Designing a minibinder against a BlaI/MecI/CopY family regulator

This site posed a problem of mixed chemistry: a helical surface of methionine, leucines and small hydroxyl groups lay beside two strands and a loop bearing arginine, lysine and asparagines. A binder had to cover the greasy part without stranding polar groups. The target was a BlaI/MecI/CopY family transcriptional regulator from Clostridium sp. 'deep sea', and the binder had 83 residues.

Target sequence: MNKRLSDAELDIMLAVWSSDQPVSASTILAELKGKREWALSALMTALSRLIKKGFLRCEKQGRNNLYYFIVDEDEYKQAEGKSILERLYGNSFKNLAVALYNSKAISEKDIAELKSIIEDIKE

Starting binder: EEEEEEALEGGDVERLARVARENEEGAIKVARVVKRRGRRNGVSEEELQQMEIELFEAAFMPGLYSLEDAKEILREILEILDQ

This is the structural model for those sequences.
Amino acid sequence: MNKRLSDAELDIMLAVWSSDQPVSASTILAELKGKREWALSALMTALSRLIKKGFLRCEKQGRNNLYYFIVDEDEYKQAEGKSILERLYGNSFKNLAVALYNSKAISEKDIAELKSIIEDIKE
Amino acid sequence: EEEEEEALEGGDVERLARVARENEEGAIKVARVVKRRGRRNGVSEEELQQMEIELFEAAFMPGLYSLEDAKEILREILEILDQ
């Protein structure tokens, strides 16, 4: 699985991964509306693209489709994290950590927790 | 869009289904005319959303819906619109 997700496609996958499977389009739309307004046509176009990319599949049931993820959240996160580290940070975890700390994305508490984990790993 | 409204008035489900499945713009046009008529006829917003979802799924889902499936969905929509 080598296909990148647009921001809109990622938002949809996050909604799908956080929902009980399988999930309807109306449930996905409701989950997305908590963040911003979505045109239904935009949602349906993105769902079609996600199916073509192999992230989702769907089945007809009654009046609507039910959607199932093919790529799970951990699988995607691991691949995307590796890609970002390689492409933007030159495989330097230090550079990534500094960037996140300076942006306030991680705190001193997060750094201390990471330090503890690293100490437990040491051979 | 006038062509889609005329097809809706005439119950021409084949023309509507073909327009909706041709491209994204076509699907949006068909949905718009369906919703406009539904609102005029007092169809609830919840039912209009359901119709719009059905229409877009029939138009956009690769390999799952045939033209005949889309026509049947549109027939059902027309029945609801004429309640």
């Amino acid at each position: 699985m080598n296909k990148r997700l647009s921001d809109a496609e990622l938002d949809i996958m996050l909604a799908v991964w956080s929902s009980d499977q399988p999930v309807s389009a109306s449930t996905i739309l409701a989950e997305l509306k908590g963040k911003r307004e979505w045109a239904l046509s935009a949602l349906m176009t993105a769902l079609s693209r996600l199916i073509k990319k192999g992230f989702l599949r769907c089945e007809k049931q009654g009046r609507n489709n039910l959607y199932y993820f093919i790529v799970d959240e951990d699988e995607y996160k691991q691949a995307e994290g590796k890609s970002i580290l390689e492409r933007l940070y030159g495989n330097s975890f230090k550079n990534l950590a500094v960037a996140l700390y300076n942006s306030k994305a991680i705190s001193e508490k997060d750094i201390a927790e990471l330090k503890s984990i690293i100490e437990d790993i040491k051979e | 869009e006038e062509e889609e409204e005329e097809a809706l008035e005439g119950g021409d489900v084949e023309r509507l289904a073909r327009v909706a499945r041709e491209n994204e713009e076509g699907a949006i046009k068909v949905a718009r005319v369906v919703k406009r008529r539904g609102r005029r006829n007092g169809v609830s917003e919840e039912e209009l959303q359901q119709m719009e979802i059905e229409l877009f799924e029939a138009a956009f889902m690769p390999g799952l819906y045939s033209l005949e499936d889309a026509k049947e969905i549109l027939r059902e929509i027309l029945e609801i619109l004429d309640q």

Every structure and outcome here was a computed prediction, untested at the bench. Each trial was compared with the parent, the best design up to that point.

1. With E to M at position 54 and F to L at position 56, the binder was predicted to track the parent closely. In helix 4, M54 still lay against target R63 but gave up the salt bridge, while binder E76 formed one. L56 covered target L40, S41 and M44 as the ring had, suggesting that aromaticity was dispensable there. Neither swap was kept.

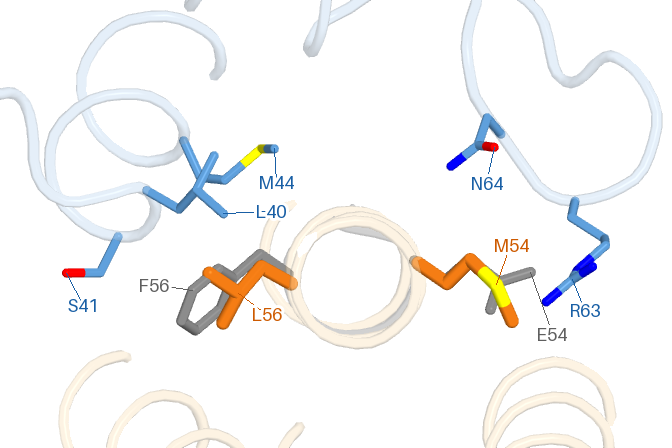
E to M at 54 and F to L at 56 beside target L40, S41, M44 and R63, with old side chains gray, new ones orange and target residues blue. The close-ups each come from a single predicted structure, whose polar contacts are dashed; the text goes by what most predictions agree on, which may be fewer bonds.

2. F to L at position 56 with I to T at position 80 appeared to impair predicted binding. L56 lost target S41, and position 80, in helix 5, lost its faint touch on target R63. Leucine had been tolerated in trial 1, so suspicion fell on threonine, although so marginal a contact explained little.

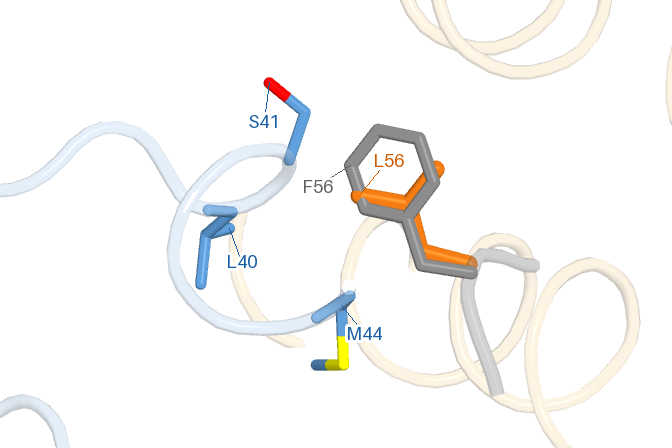
F to L at 56 beside target L40, S41 and M44.

3. According to the model, F to Y at position 60 with M to F at position 61 likely enhanced binding. Y60 stayed on target M44 but lost a backbone hydrogen bond to target S48. In the adjoining loop, position 61 moved from target S48 and Y67 onto I51 and C58, a nonpolar patch that plausibly suited a phenyl ring. Neither swap was tested alone, and both entered the new parent.

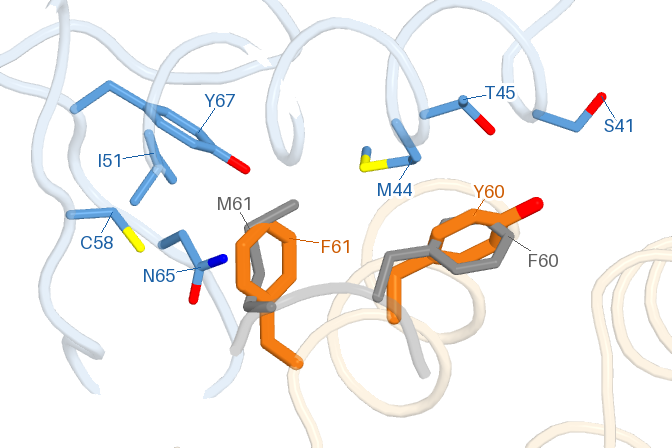
F to Y at 60 and M to F at 61 near target M44, I51, C58 and Y67.

4. The mutant with I to L at position 53, E to R at 54 and E to A at 76 was expected to bind less avidly than the parent. L53 preserved the packing on target A25, S26 and L40. However, both glutamates had formed salt bridges with target R63, which now faced another arginine. Lost pairing and repulsion seemed the likely costs, and the parent stood.

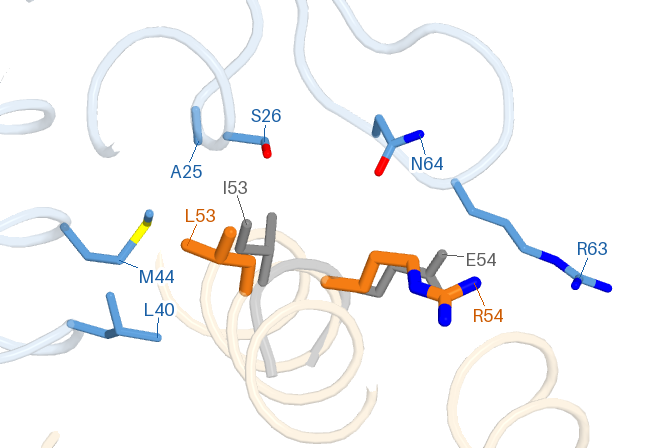
I to L at 53 and E to R at 54 near target A25, S26, L40 and R63.

5. Consider Q to K at position 50, F to M at 56 and Y to M at 60. Together they left predicted binding about the same and were not kept. K50 lost the hydrogen bond to target N64, and M56 let go of target L40, but both methionines packed on target M44. Flexible nonpolar chains apparently could stand in for the rings.

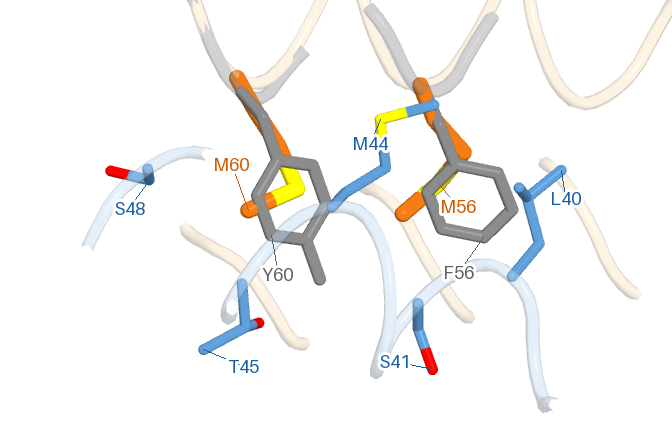
F to M at 56 and Y to M at 60 near target L40, S41 and M44.

6. Carrying E to L at position 24 and Y to D at position 60, the binder was predicted to underperform the parent. Position 24 only grazed target S41 and T45 either way. D60 scarcely reached target M44, where tyrosine had packed, and a short, charged side chain was probably poor cover for methionine.

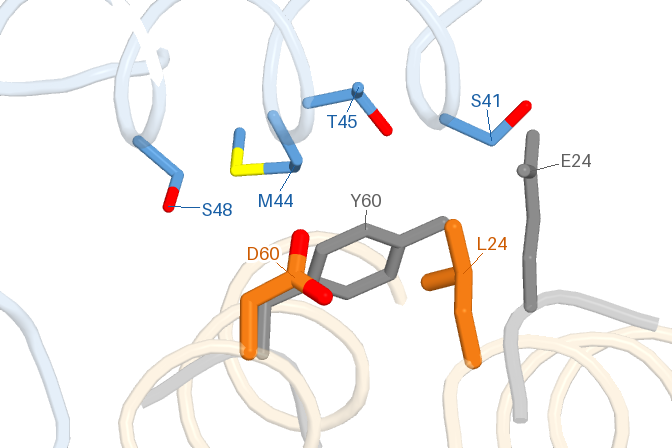
E to L at 24 and Y to D at 60 near target S41, M44 and T45.

7. E to D at position 54 with Y to F at position 60 appeared to weaken modelled binding. F60 still rested on target M44. D54, one methylene shorter than glutamate, lost both packing and salt bridge with target R63, which made it the likelier cause. Binder Q50 also lost its hydrogen bond to target N64.

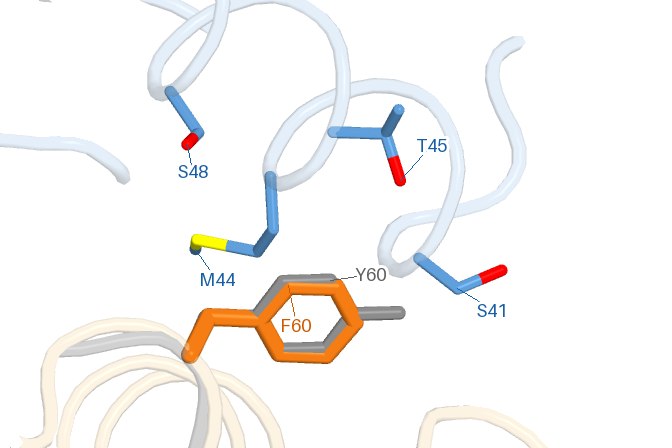
Y to F at 60 near target S41, M44, T45 and S48.

8. From what the model said, E to M at position 54, F to L at 56 and E to H at 76 likely strengthened binding. M54 packed on target R63, H76 packed on it and hydrogen-bonded to it, and binder E72 took over the salt bridging. L56 retained target L40, S41 and M44. The first two swaps had been neutral in trial 1, but on a different parent, so histidine could not take sole credit. All three were carried forward.

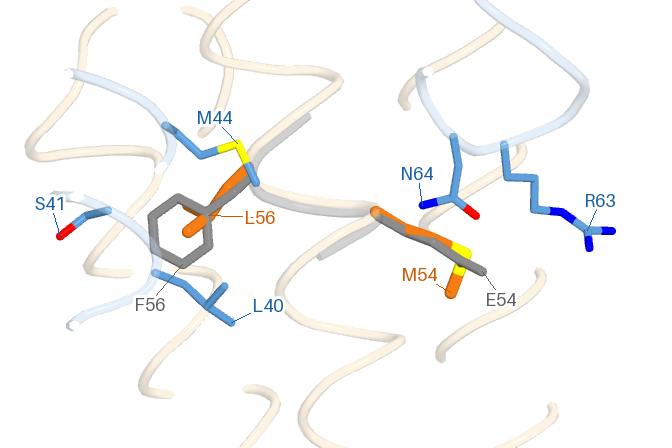
E to M at 54 and F to L at 56 beside target L40, S41, M44 and R63.

9. The mutant with L to S at position 56, F to Y at 61 and Y to E at 65 was expected to bind far less avidly than the parent. It could not be placed reliably, so its contacts were unknown. The swaps had altered the side chains covering target L40 and M44, I51 and C58, and K60 and N65, making each more polar.

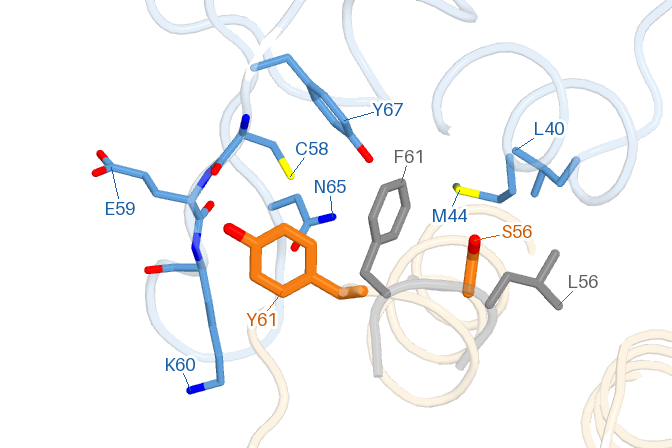
L to S at 56 and F to Y at 61, laid onto the earlier design's pose, near target L40, M44 and C58.

10. Next came L to S at position 56 with E to D at position 57. The pair hurt predicted binding badly. Serine held target M44 but lost L40 and S41. Aspartate kept hydrogen bonds to target N64 and the N65 backbone, yet lost target M44 and Y67, including the hydrogen bond to the tyrosine. Both side chains were probably too short.

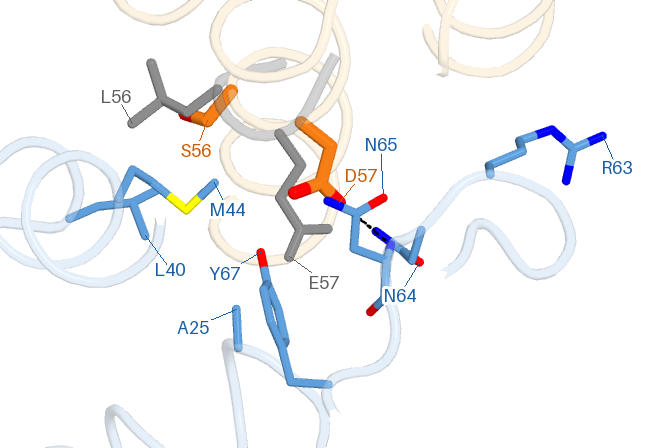
L to S at 56 and E to D at 57 near target L40, M44, N64, N65 and Y67.

11. With E to A at position 22 and N to S at position 23, the binder was predicted to perform much like the parent, which was retained. These positions, in helix 2 and the following loop, had no lasting contact with the target before or after.

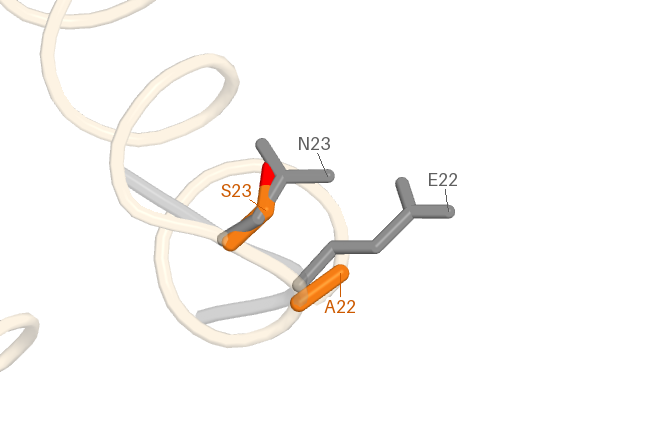
E to A at 22 and N to S at 23, with no target residue close enough to draw.

12. E to D at position 52, E to Q at 57 and L to M at 64 appeared to impair computed binding. D52 stayed on target L40, and M64 spread from target E59 to C58 and K60. Q57 still hydrogen-bonded to the target's loop region but lost target Y67, suggesting that an amide was an imperfect substitute for the carboxylate.

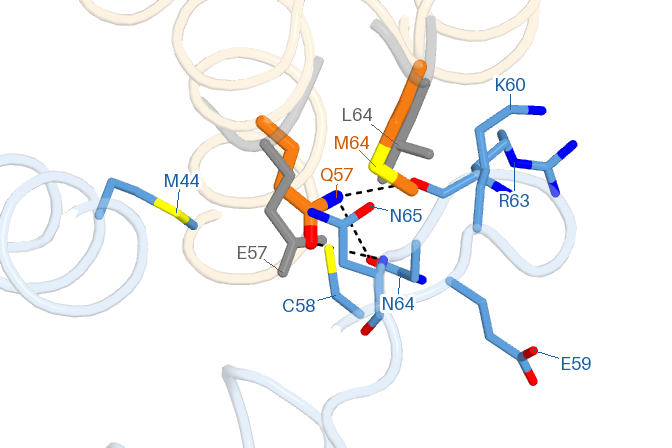
E to Q at 57 and L to M at 64 near target M44, C58, E59, K60, N64 and N65.

13. The model indicated that L to I at position 56 with Y to N at position 65 likely diminished binding. The beta-branched I56 lost target S41. N65 in the binder's loop hydrogen-bonded to target K60 but could not reproduce tyrosine's bonds to target N64 and N65. Either loss might have mattered.

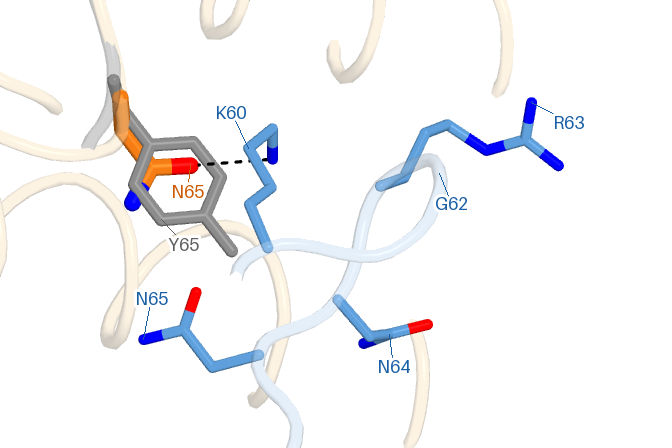
Y to N at 65 near target K60, N64 and N65.

14. The mutant with E to Q at position 24, F to Y at 61 and D to N at 69 was expected to bind much less avidly than the parent. Q24 merely brushed target T45, and N69 nearly lost target K60. Y61 stayed on target I51 and C58 and hydrogen-bonded to target Y67, but left target S48, while binder Y65 lost its bonds to the target backbone. The added hydroxyl may have shifted the loop, though removing the charge opposite target K60 could also have contributed.

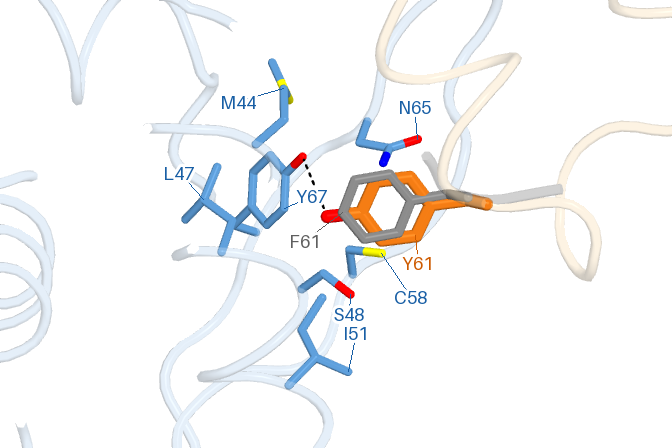
F to Y at 61 near target S48, I51, C58 and Y67.

15. Now take E to R at position 52, E to M at 57 and Y to L at 60. Predicted binding fell sharply, and no trustworthy placement emerged. Positions 52 and 60 had packed on target L40, M44 and T45. Methionine could not supply the side-chain hydrogen bonds of binder E57, a plausible cause that this trial did not isolate.

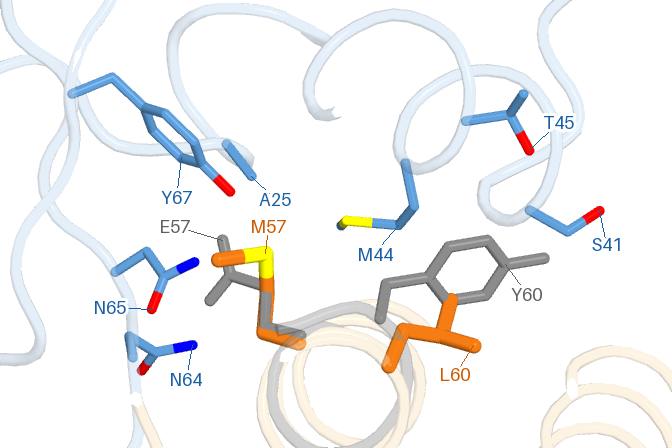
E to M at 57 and Y to L at 60, laid onto the earlier design's pose, near target M44, T45, N65 and Y67.

16. With E to H at position 57, L to K at 64 and Y to E at 65, the binder was predicted to fall far short of the parent. Its orientation on the target was unresolved. L64 had rested on target E59, while E57 and Y65 had both hydrogen-bonded to target N64 and N65, so that polar anchor was presumably disrupted.

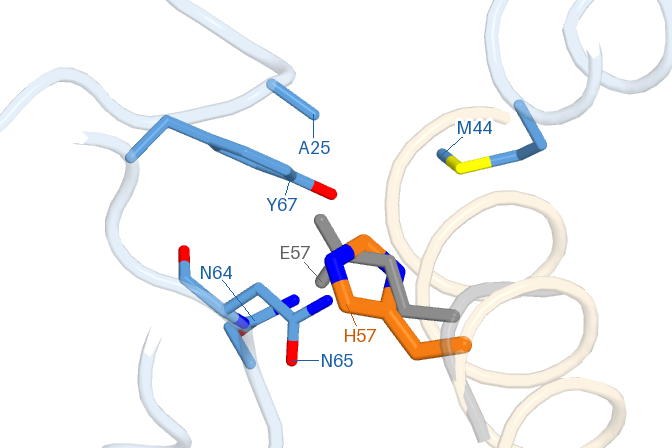
E to H at 57, laid onto the earlier design's pose, near target M44, N64, N65 and Y67.

The best design was that of trial 8, which carried M54, L56, Y60, F61 and H76. It had a confidently modelled interface and was predicted to bind far better than the starting binder.

Final binder: EEEEEEALEGGDVERLARVARENEEGAIKVARVVKRRGRRNGVSEEELQQMEIMLLEAAYFPGLYSLEDAKEILRHILEILDQ

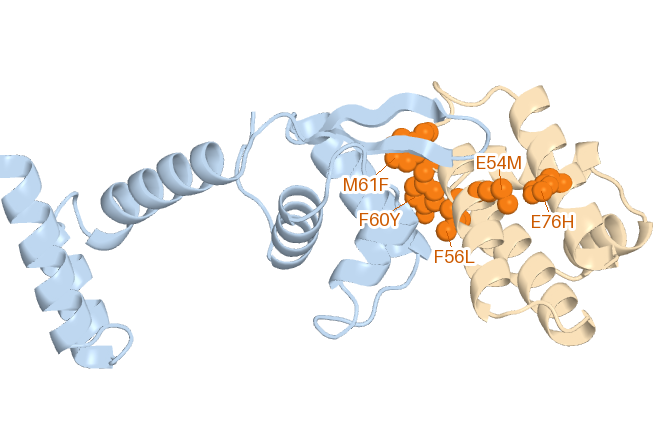
The final complex, with the target pale blue, the binder pale orange and side chains that differ from the start as orange spheres.

The predictions favored nonpolar cover over the target's helices: isoleucine at binder position 53, leucine at 56, a large residue such as tyrosine at 60, and phenylalanine at 61 against target I51 and C58. Around target N64, N65 and Y67, they favored binder E57 and Y65, since every variant replacing either fared worse. Target R63 was best served by packing from binder M54, I73 and H76, with binder E72 supplying the opposite charge. The predictions argued against serine at 56, aspartate at 60, tyrosine at 61, and arginine or aspartate at 54, although each was only ever seen alongside other swaps.